The target is a DUF4402 domain-containing protein from Polaribacter.

Target sequence: MKSLYKYDTYIKLLFLVALCYTKKTSGQPPVLPQRAITVYASQNLNFGLFYDSDGSGGSVTLDSQGNRTVTGTINTLPSYPGTPALFEIKLCQGRAITISYQPTSILTAANGDEIILEIGPTQKGGNGAVFATENNCNFITILRVGGTLIIPPNTKAGIFSGDFEISFDQQ

Starting binder: MKMDATVFVFDGANPRALKAIEAALKAINESVDDPEEKRKAFFAVAKLIFEKDDDDDDDDDFKPKRFYLVDASPRQ

Here is the predicted structure of the unmutated complex.
């Protein structure tokens, strides 16, 4: 009974915080072009909301089309789906783009626990993929990038952080 | 391009808590268009859960669900 009341309290506070946020446009200036390449990250890689029903762990894979598949005891929540990363790429000179990234990133919490993030594959292929583009500054190529989260057994509540680098080089 | 990645892991003990968390995150997602402000809102939700969870009486027979929200965005 007391545990249910505490969760009701958390739920009410969560709802109130959500109502306080205001709308704001996002954006950064374009990344400086390397020989006329410009890349905008127009959508974050987001795995949506999911849960581990008994703490045994597993994985969530978000493909480049936005479909989630899970392993182990992981379950998705359909009301908050994931999204692939979207990059808008302009190439003024050159004929192709090479995509490169470290395939694995370790996300770490304050207590030392780790979650593994695997990047990709992208809509155009895995790490090192090359694809052709229009040699035209007015043409925007959309690239979708998915990923996989590997969730260890008995992961404690907390905030896990890490980073990765993704590079786009013209040929 | 540098990308920051964050996973928020929540403790959830019952289906009612799950529904309320889902509703709150859906409301943030629908009402906030700016990805940076959206991340701030999600982070604030996570902090409230952690601040309120210090005298949780859940026992081992009721295995708490772990909720995950994962976002990766360009580094500021």
């Amino acid at each position: 009974m007391k545990s249910l009341y505490k969760y009701d309290t958390y739920i009410k506070l969560l709802f109130l915080v959500a109502l306080c946020y205001t709308k704001k446009t996002s954006g950064q200036p374009p990344v400086l072009p390397q020989r006329a390449i410009t890349v905008y990250a127009s959508q974050n890689l987001n795995f949506g909301l999911f849960y581990d029903s008994d703490g045994s762990g597993g994985s969530v894979t978000l493909d480049s089309q936005g479909n989630r598949t899970v392993t182990g005891t992981i379950n998705t929540l359909p009301s908050y789906p994931g999204t692939p990363a979207l990059f808008e790429i302009k190439l003024c000179q050159g004929r192709a783009i090479t995509i490169s990234y470290q395939p694995t990133s370790i996300l770490t919490a304050a207590n030392g626990d780790e979650i593994i993030l695997e990047i990709g594959p992208t809509q155009k292929g895995g790490n090192g993929a090359v694809f052709a583009t229009e040699n035209n500054c007015n043409f925007i190529t959309i690239l979708r990038v998915g990923g996989t989260l590997i969730i260890p057994p008995n992961t404690k509540a907390g905030i896990f952080s890490g980073d990765f680098e993704i590079s786009f080089d013209q040929q | 391009m540098k990308m920051d990645a964050t996973v928020f892991v929540f403790d959830g003990a019952n289906p009612r808590a799950l529904k309320a968390i889902e509703a709150a995150l859906k409301a943030i997602n629908e009402s906030v268009d700016d990805p940076e402000e959206k991340r701030k809102a999600f982070f604030a939700v996570a902090k409230l859960i952690f601040e309120k969870d210090d005298d949780d009486d859940d026992d081992d027979d009721f295995k708490p669900k772990r909720f995950y929200l994962v976002d990766a965005s360009p580094r500021q």

Every structure and binding outcome here was predicted by computer, and none was measured.

## Round 1: D34L and D71K

The binder changed from D to L at position 34 and D to K at position 71. D34, in a loop, had no stable partner, while D71, in the second strand, hydrogen-bonded to the target's N44.

The variant was predicted to bind about as tightly as the start, which remained the working design. L34 found no partner either, K71 only grazed the target's N44 and L45, and the binder shifted position. The hydrogen bond from D71 appeared dispensable.

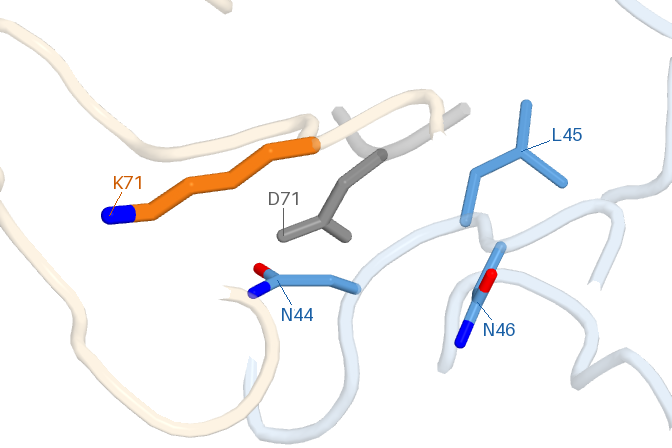
D71K beside the target's N44, L45 and N46, with the old side chain gray, the new one orange and target residues blue. In every panel, a dashed line is a polar contact in that particular model; the description keeps to bonds found in a majority of the models.

## Round 2: V7R and R39Q

Next came V to R at position 7 and R to Q at position 39. V7, in the first strand, rested against the target's L107 and I115 and made a backbone hydrogen bond to F160. R39, in the second helix, just brushed the target's N44.

This pair was predicted to bind far more weakly, with no reliable placement on the target, and was dropped. Burying a charged arginine among hydrophobic side chains was the likelier problem, although neither mutation was tested alone.

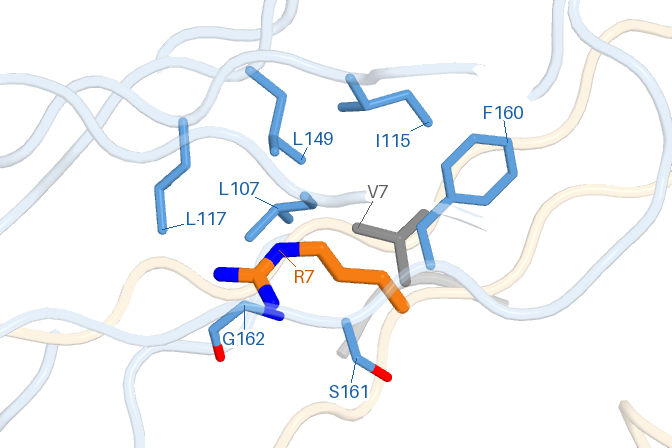
V7R laid onto the earlier pose, near the target's L107, I115, L149 and F160.

## Round 3: R66T and D71M

Both mutations fell in the second strand: R to T at position 66 and D to M at position 71. R66 hydrogen-bonded to the backbones of the target's D52 and T155, and D71 to its N44.

Predicted to bind more tightly, this variant became the working design. T66 kept the backbone bond to D52, and M71 lay against N44. The binder's P35 also gained contact with the target's S42 and N44. Threonine favors strands and methionine offers a flexible nonpolar surface, so either could have helped.

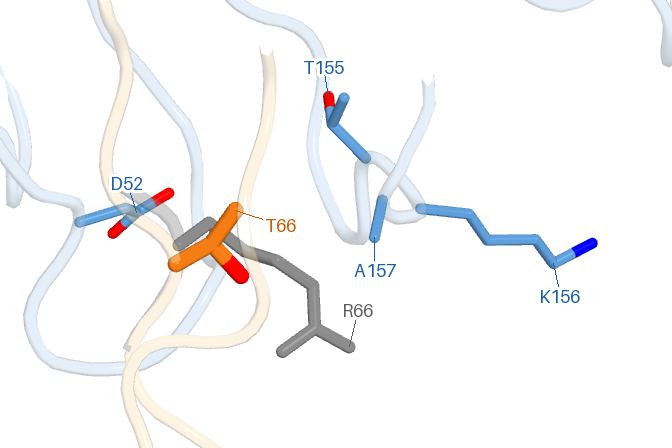
R66T with the target's D52, T155, K156 and A157.

## Round 4: D11Y and L18I

This round changed D to Y at position 11 and L to I at position 18. D11, in the first strand, skimmed the target's A157, and L18, in the first helix, leaned on its L77.

The result was predicted to bind more weakly and was set aside. Y11 made fuller contact with A157, but I18 drew back from L77 and the binder's P35 lost its contacts. Isoleucine suits helices less well than leucine, which may have outweighed anything the tyrosine added.

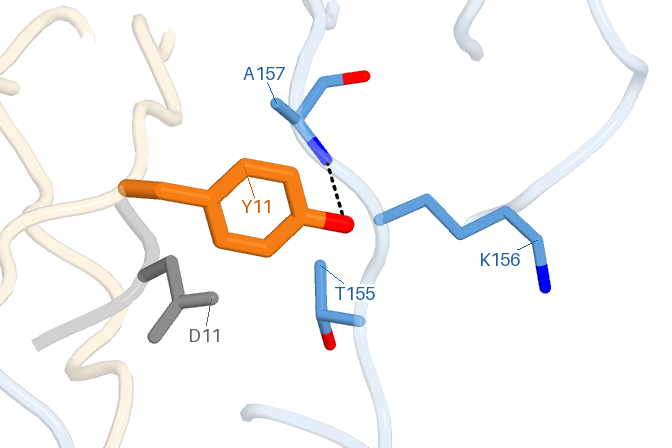
D11Y with the target's T155, K156 and A157.

## Round 5: V9P and V70A

Each strand took a mutation: V to P at position 9 and V to A at position 70. V9 touched the target's T155, A157 and F160, with a backbone bond to G158. V70 sat against the target's F47, F50 and L149, with a backbone bond to F47.

The variant was predicted to bind much more weakly, had no dependable pose and was discarded. Both changes were plausible causes: proline lacks the backbone NH used in strand pairing, and alanine fills less of a hydrophobic pocket.

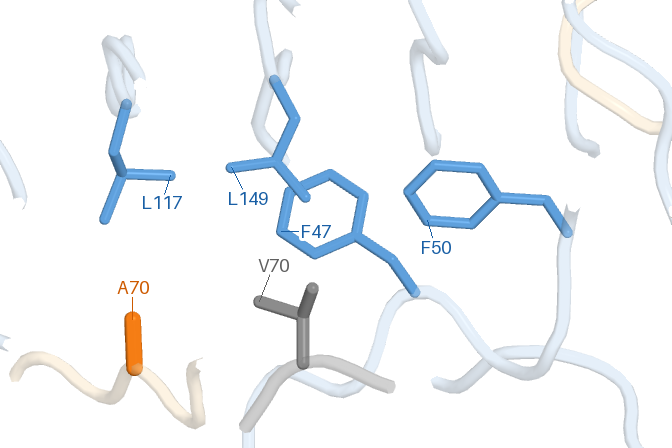
V70A laid onto the earlier pose, among the target's F47, F50, L117 and L149.

## Round 6: M1I and A72Q

The mutations were M to I at position 1 and A to Q at position 72. M1 contacted the target's V39 and F87, and A72 its L45 and F164. Their backbones bonded to the target's I166 and L45, respectively.

This version was predicted to bind more weakly, could not be placed with confidence and was not kept. A long, polar glutamine may have been a poor match for L45 and F164, though the branched isoleucine could also have contributed.

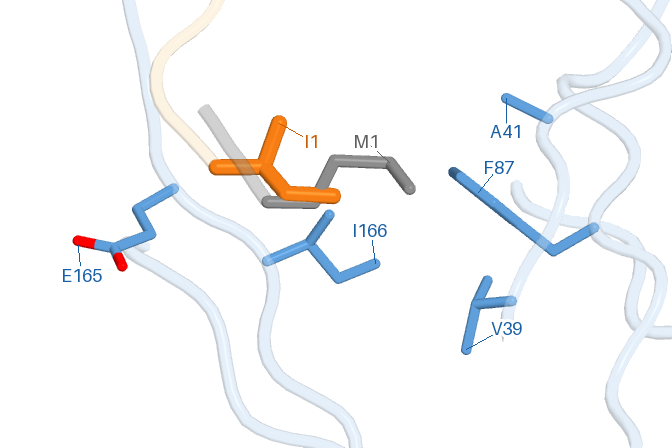
M1I laid onto the earlier pose, near the target's V39, A41, F87 and I166.

## Round 7: F50N and L69M

Here the binder went from F to N at position 50 and L to M at position 69. Its F50, in the second helix, covered the target's G158 and I159, while L69, in the second strand, met the target's Y80.

Predicted binding was essentially unchanged, and the working design stayed. M69 still reached Y80, but N50 made only glancing contacts. The binder's F43 and A46 now met I159, perhaps making up for the missing ring.

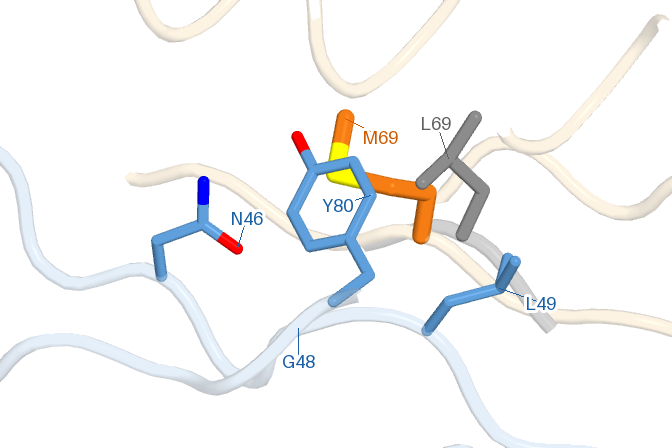
L69M with the old binder laid onto the new pose, near the target's N46, G48, L49 and Y80.

## Round 8: M71S and P74V

The second strand changed from M to S at position 71 and P to V at position 74. M71 had rested on the target's N44, and P74 on its A41.

The pair was predicted to bind more weakly and was rejected. S71 hydrogen-bonded to N44 and V74 still touched A41, but the binder's V70 lost its backbone bond to the target's F47. Losing methionine's surface or proline's rigidity may have been responsible. As in round 1, a side-chain hydrogen bond to N44 showed no clear value.

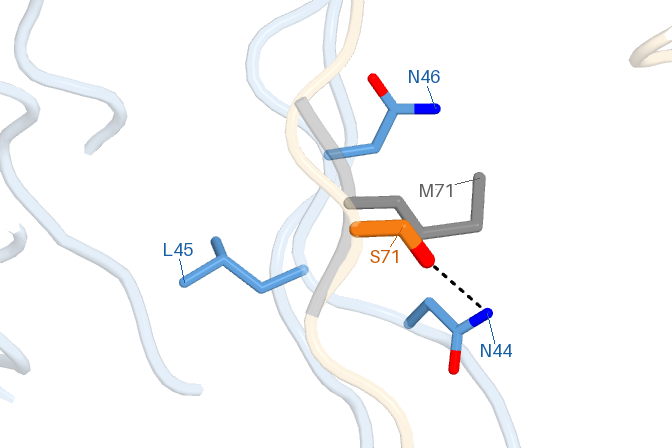
M71S with the target's N44, L45 and N46.

## Round 9: T6I

A single mutation changed T to I at position 6, in the first strand. T6 made only light contact with the target's I159, F160 and S161.

The variant was predicted to bind more weakly, so threonine stayed. I6 brushed the same residues just as lightly, leaving the loss unexplained by contacts. Because side chains alternate along a strand, position 6 probably faced away from the hydrophobic patch used by positions 5 and 7.

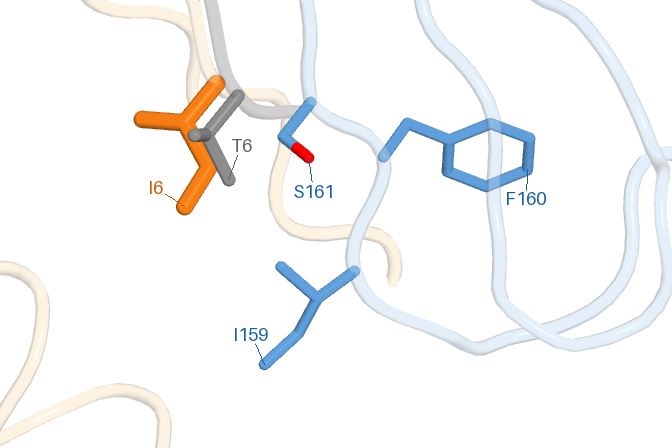
T6I with the old binder laid onto the new pose, beside the target's I159, F160 and S161.

## Round 10: A72V

This round changed A to V at position 72. The alanine touched the target's L45 and F164 and paired with the backbone of L45.

The variant was predicted to bind far more tightly and took over as the working design. V72 kept the same partners, and the gain came even though the binder's V70 lost its backbone bond to the target's F47. Valine's extra methyl groups probably filled the space by L45 and F164 more completely, and its branched shape favors a strand.

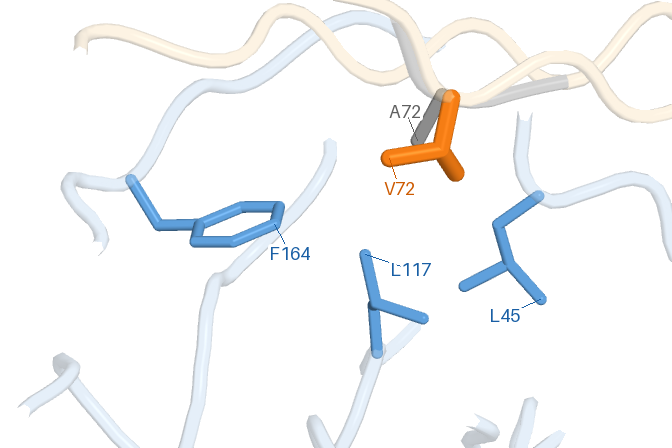
A72V with the target's L45, L117 and F164.

## Round 11: D4E

The mutation was D to E at position 4. In the first strand, D4 lay close to another negative charge, the target's D163.

This was predicted to bind about equally well and was not adopted. E4 remained near D163, so lengthening the side chain presumably left any repulsion in place.

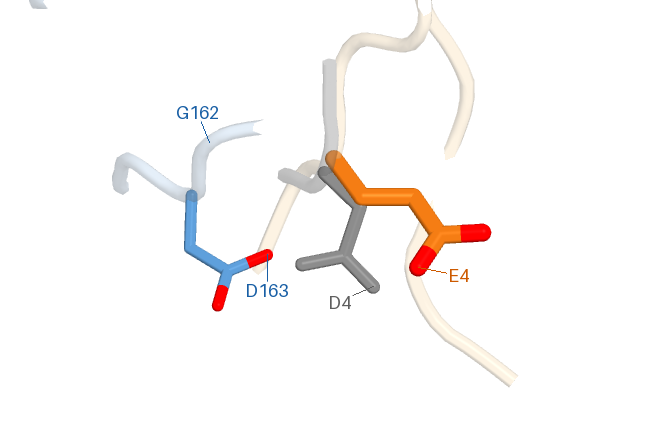
D4E with the target's G162 and D163.

## Round 12: D4E and V7L

D to E at position 4 returned, joined by V to L at position 7. D4 sat near the target's D163, while V7 touched its I115 and bonded to the backbone of F160.

The combination was predicted to bind far more weakly and was abandoned. L7 added packing with F160, but the binder's V70 lost the target's F50, and its E22 and F67 lost the target's L49. Since D4E alone had been neutral, leucine was the likely cause. It branches farther from the backbone than valine and may have fitted the pocket poorly.

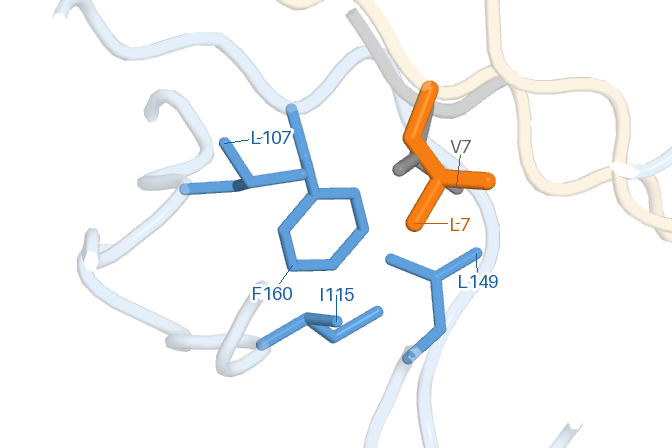
V7L among the target's L107, I115, L149 and F160.

## Round 13: K65L

At the start of the second strand came K to L at position 65. The lysine had lain against the target's Y51.

The variant was predicted to bind much more weakly, and K65 was retained. L65 touched both Y51 and S53, but the binder's E22 lost packing with the target's S79, and P35 came away from S42 and N44. The local contacts did not explain so large a drop, though the site may favor lysine's charge or flexibility.

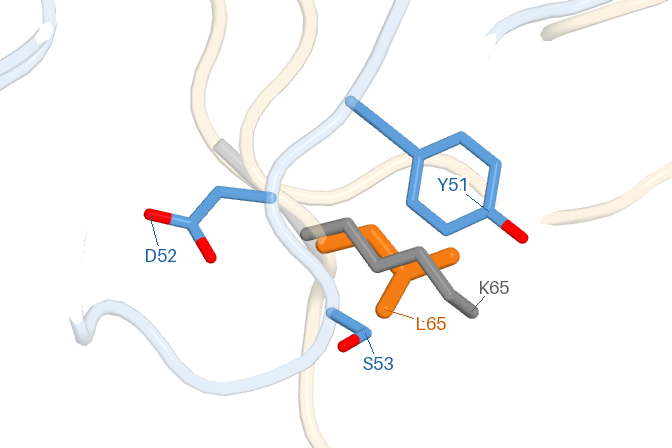
K65L with the target's Y51, D52 and S53.

## Round 14: V7I and G12L

The first strand changed from V to I at position 7 and G to L at position 12. V7 contacted the target's I115 and the backbone of F160, and G12 had no lasting contact.

This variant was predicted to bind more tightly, and both mutations entered the working design. I7 reached L107 as well as I115, while L12 found no partner. New contacts also appeared between the binder's E30, S31 and D55 and the target's Y21, C20 and K6, respectively. Isoleucine adds bulk while keeping valine's branching next to the backbone, which could explain why it fared differently from leucine. An indirect effect of L12 remained possible.

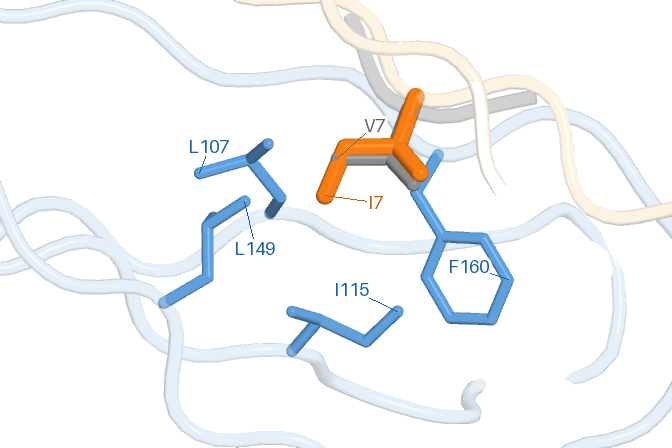
V7I among the target's L107, I115, L149 and F160.

## Round 15: M3F and A24Q

Next were M to F at position 3 and A to Q at position 24. M3, in the first strand, nestled against the target's F87, F164 and I166. A24, in the first helix, grazed the target's V17.

The pair was predicted to bind far more weakly and went no further. F3 kept the same neighbors, Q24 had no stable contact, and the binder's R16 and A27 lost the target's Y10, V17 and Y21. A rigid ring may have crowded a site that suited flexible methionine, but Q24 could not be ruled out.

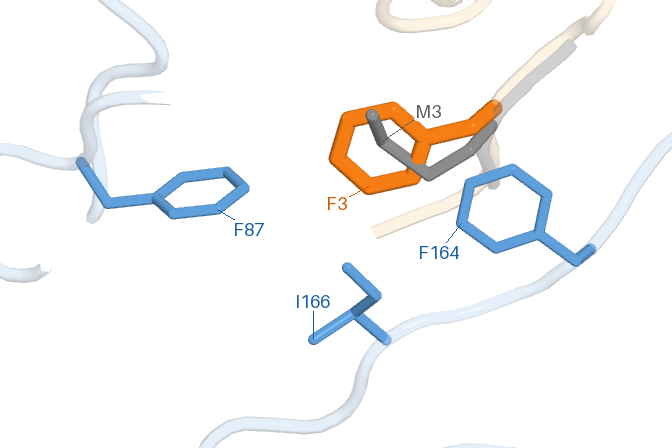
M3F with the target's F87, F164 and I166.

## Round 16: F42K and V45A

In the second helix, the mutations were F to K at position 42 and V to A at position 45. F42 leaned on the target's Y80, and V45 lightly touched its L16.

Predicted to bind much more weakly, this variant had no trustworthy pose and was dropped. Both changes removed hydrophobic bulk, which may have undermined the interface or the binder's own fold.

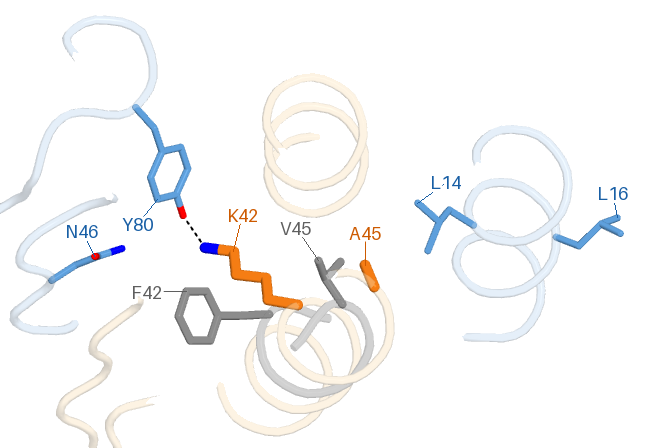
F42K and V45A with the target's L14, L16, N46 and Y80.

## Round 17: E51I and K52R

A binder loop changed from E to I at position 51 and K to R at position 52. E51 had brushed the target's K12, and K52 its Y5 and T9.

The variant was predicted to bind neither more tightly nor more weakly, so the working design stood. I51 grazed the target's Y10 and R52 settled against it, while the binder's R16 and A27 lost their contacts with Y10, V17 and Y21. These peripheral contacts seemed to count for little.

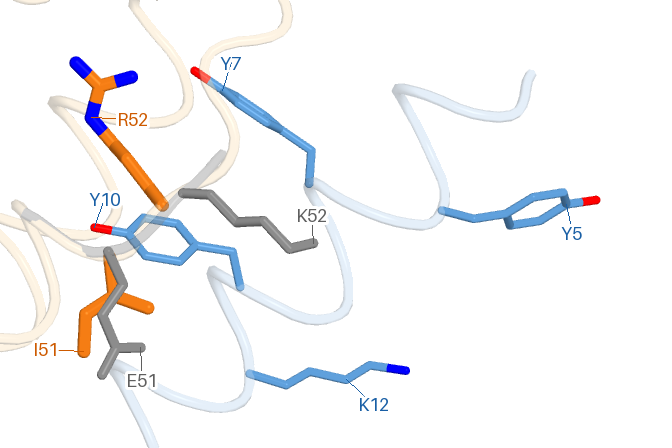
E51I and K52R with the target's Y5, Y7, Y10 and K12.

## Round 18: D4E

D to E at position 4 was tried on the updated working design, where D4 still neighbored the target's D163.

Once more it was predicted to bind about as tightly, and was left out. E4 kept the like charges close together. The binder's R16 and A27 again lost their contacts at no evident cost.

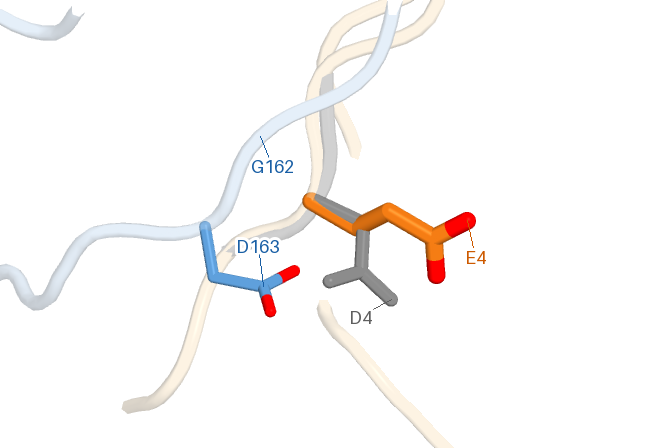
D4E beside the target's G162 and D163.

## What the target wants

The best design came from round 14. It carried V7I, G12L, R66T, D71M and A72V, and was predicted to bind far more tightly than the start, with a confidently modelled interface.

Final binder: MKMDATIFVFDLANPRALKAIEAALKAINESVDDPEEKRKAFFAVAKLIFEKDDDDDDDDDFKPKTFYLVMVSPRQ

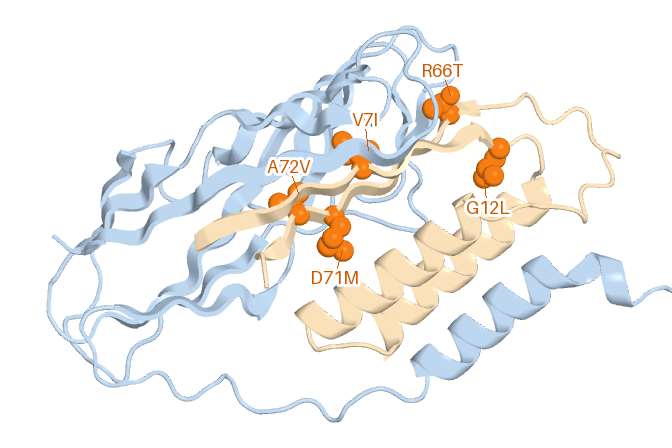
The final complex, with the target pale blue, the binder pale orange and side chains that differ from the start as orange spheres.

The predictions favored a binder with two strands, one pairing with the target's backbone from G158 to I166 and the other from L45 to D52. Hydrophobic side chains at binder positions 1, 3, 5, 7, 9, 68, 70 and 72 carried the interface, and their shape mattered. The clearest preference was valine at 72, against the target's L45 and F164. Position 7 favored isoleucine or valine, against L107 and I115.

Single mutations also supported keeping T6 and K65. Evidence from paired mutations was less certain, but favored methionine at 1, 3 and 71, valine at 9 and 70, threonine at 66 and phenylalanine at 42. Position 4 accepted either acidic residue.

The predictions argued against charged or long polar side chains in the hydrophobic pockets, proline at 9, leucine at 7 and a bulky ring at 3. Extra hydrophobicity alone was no guide: it lowered predicted binding at positions 6 and 65, and helped most where a compact, branched side chain faced a hydrophobic pocket.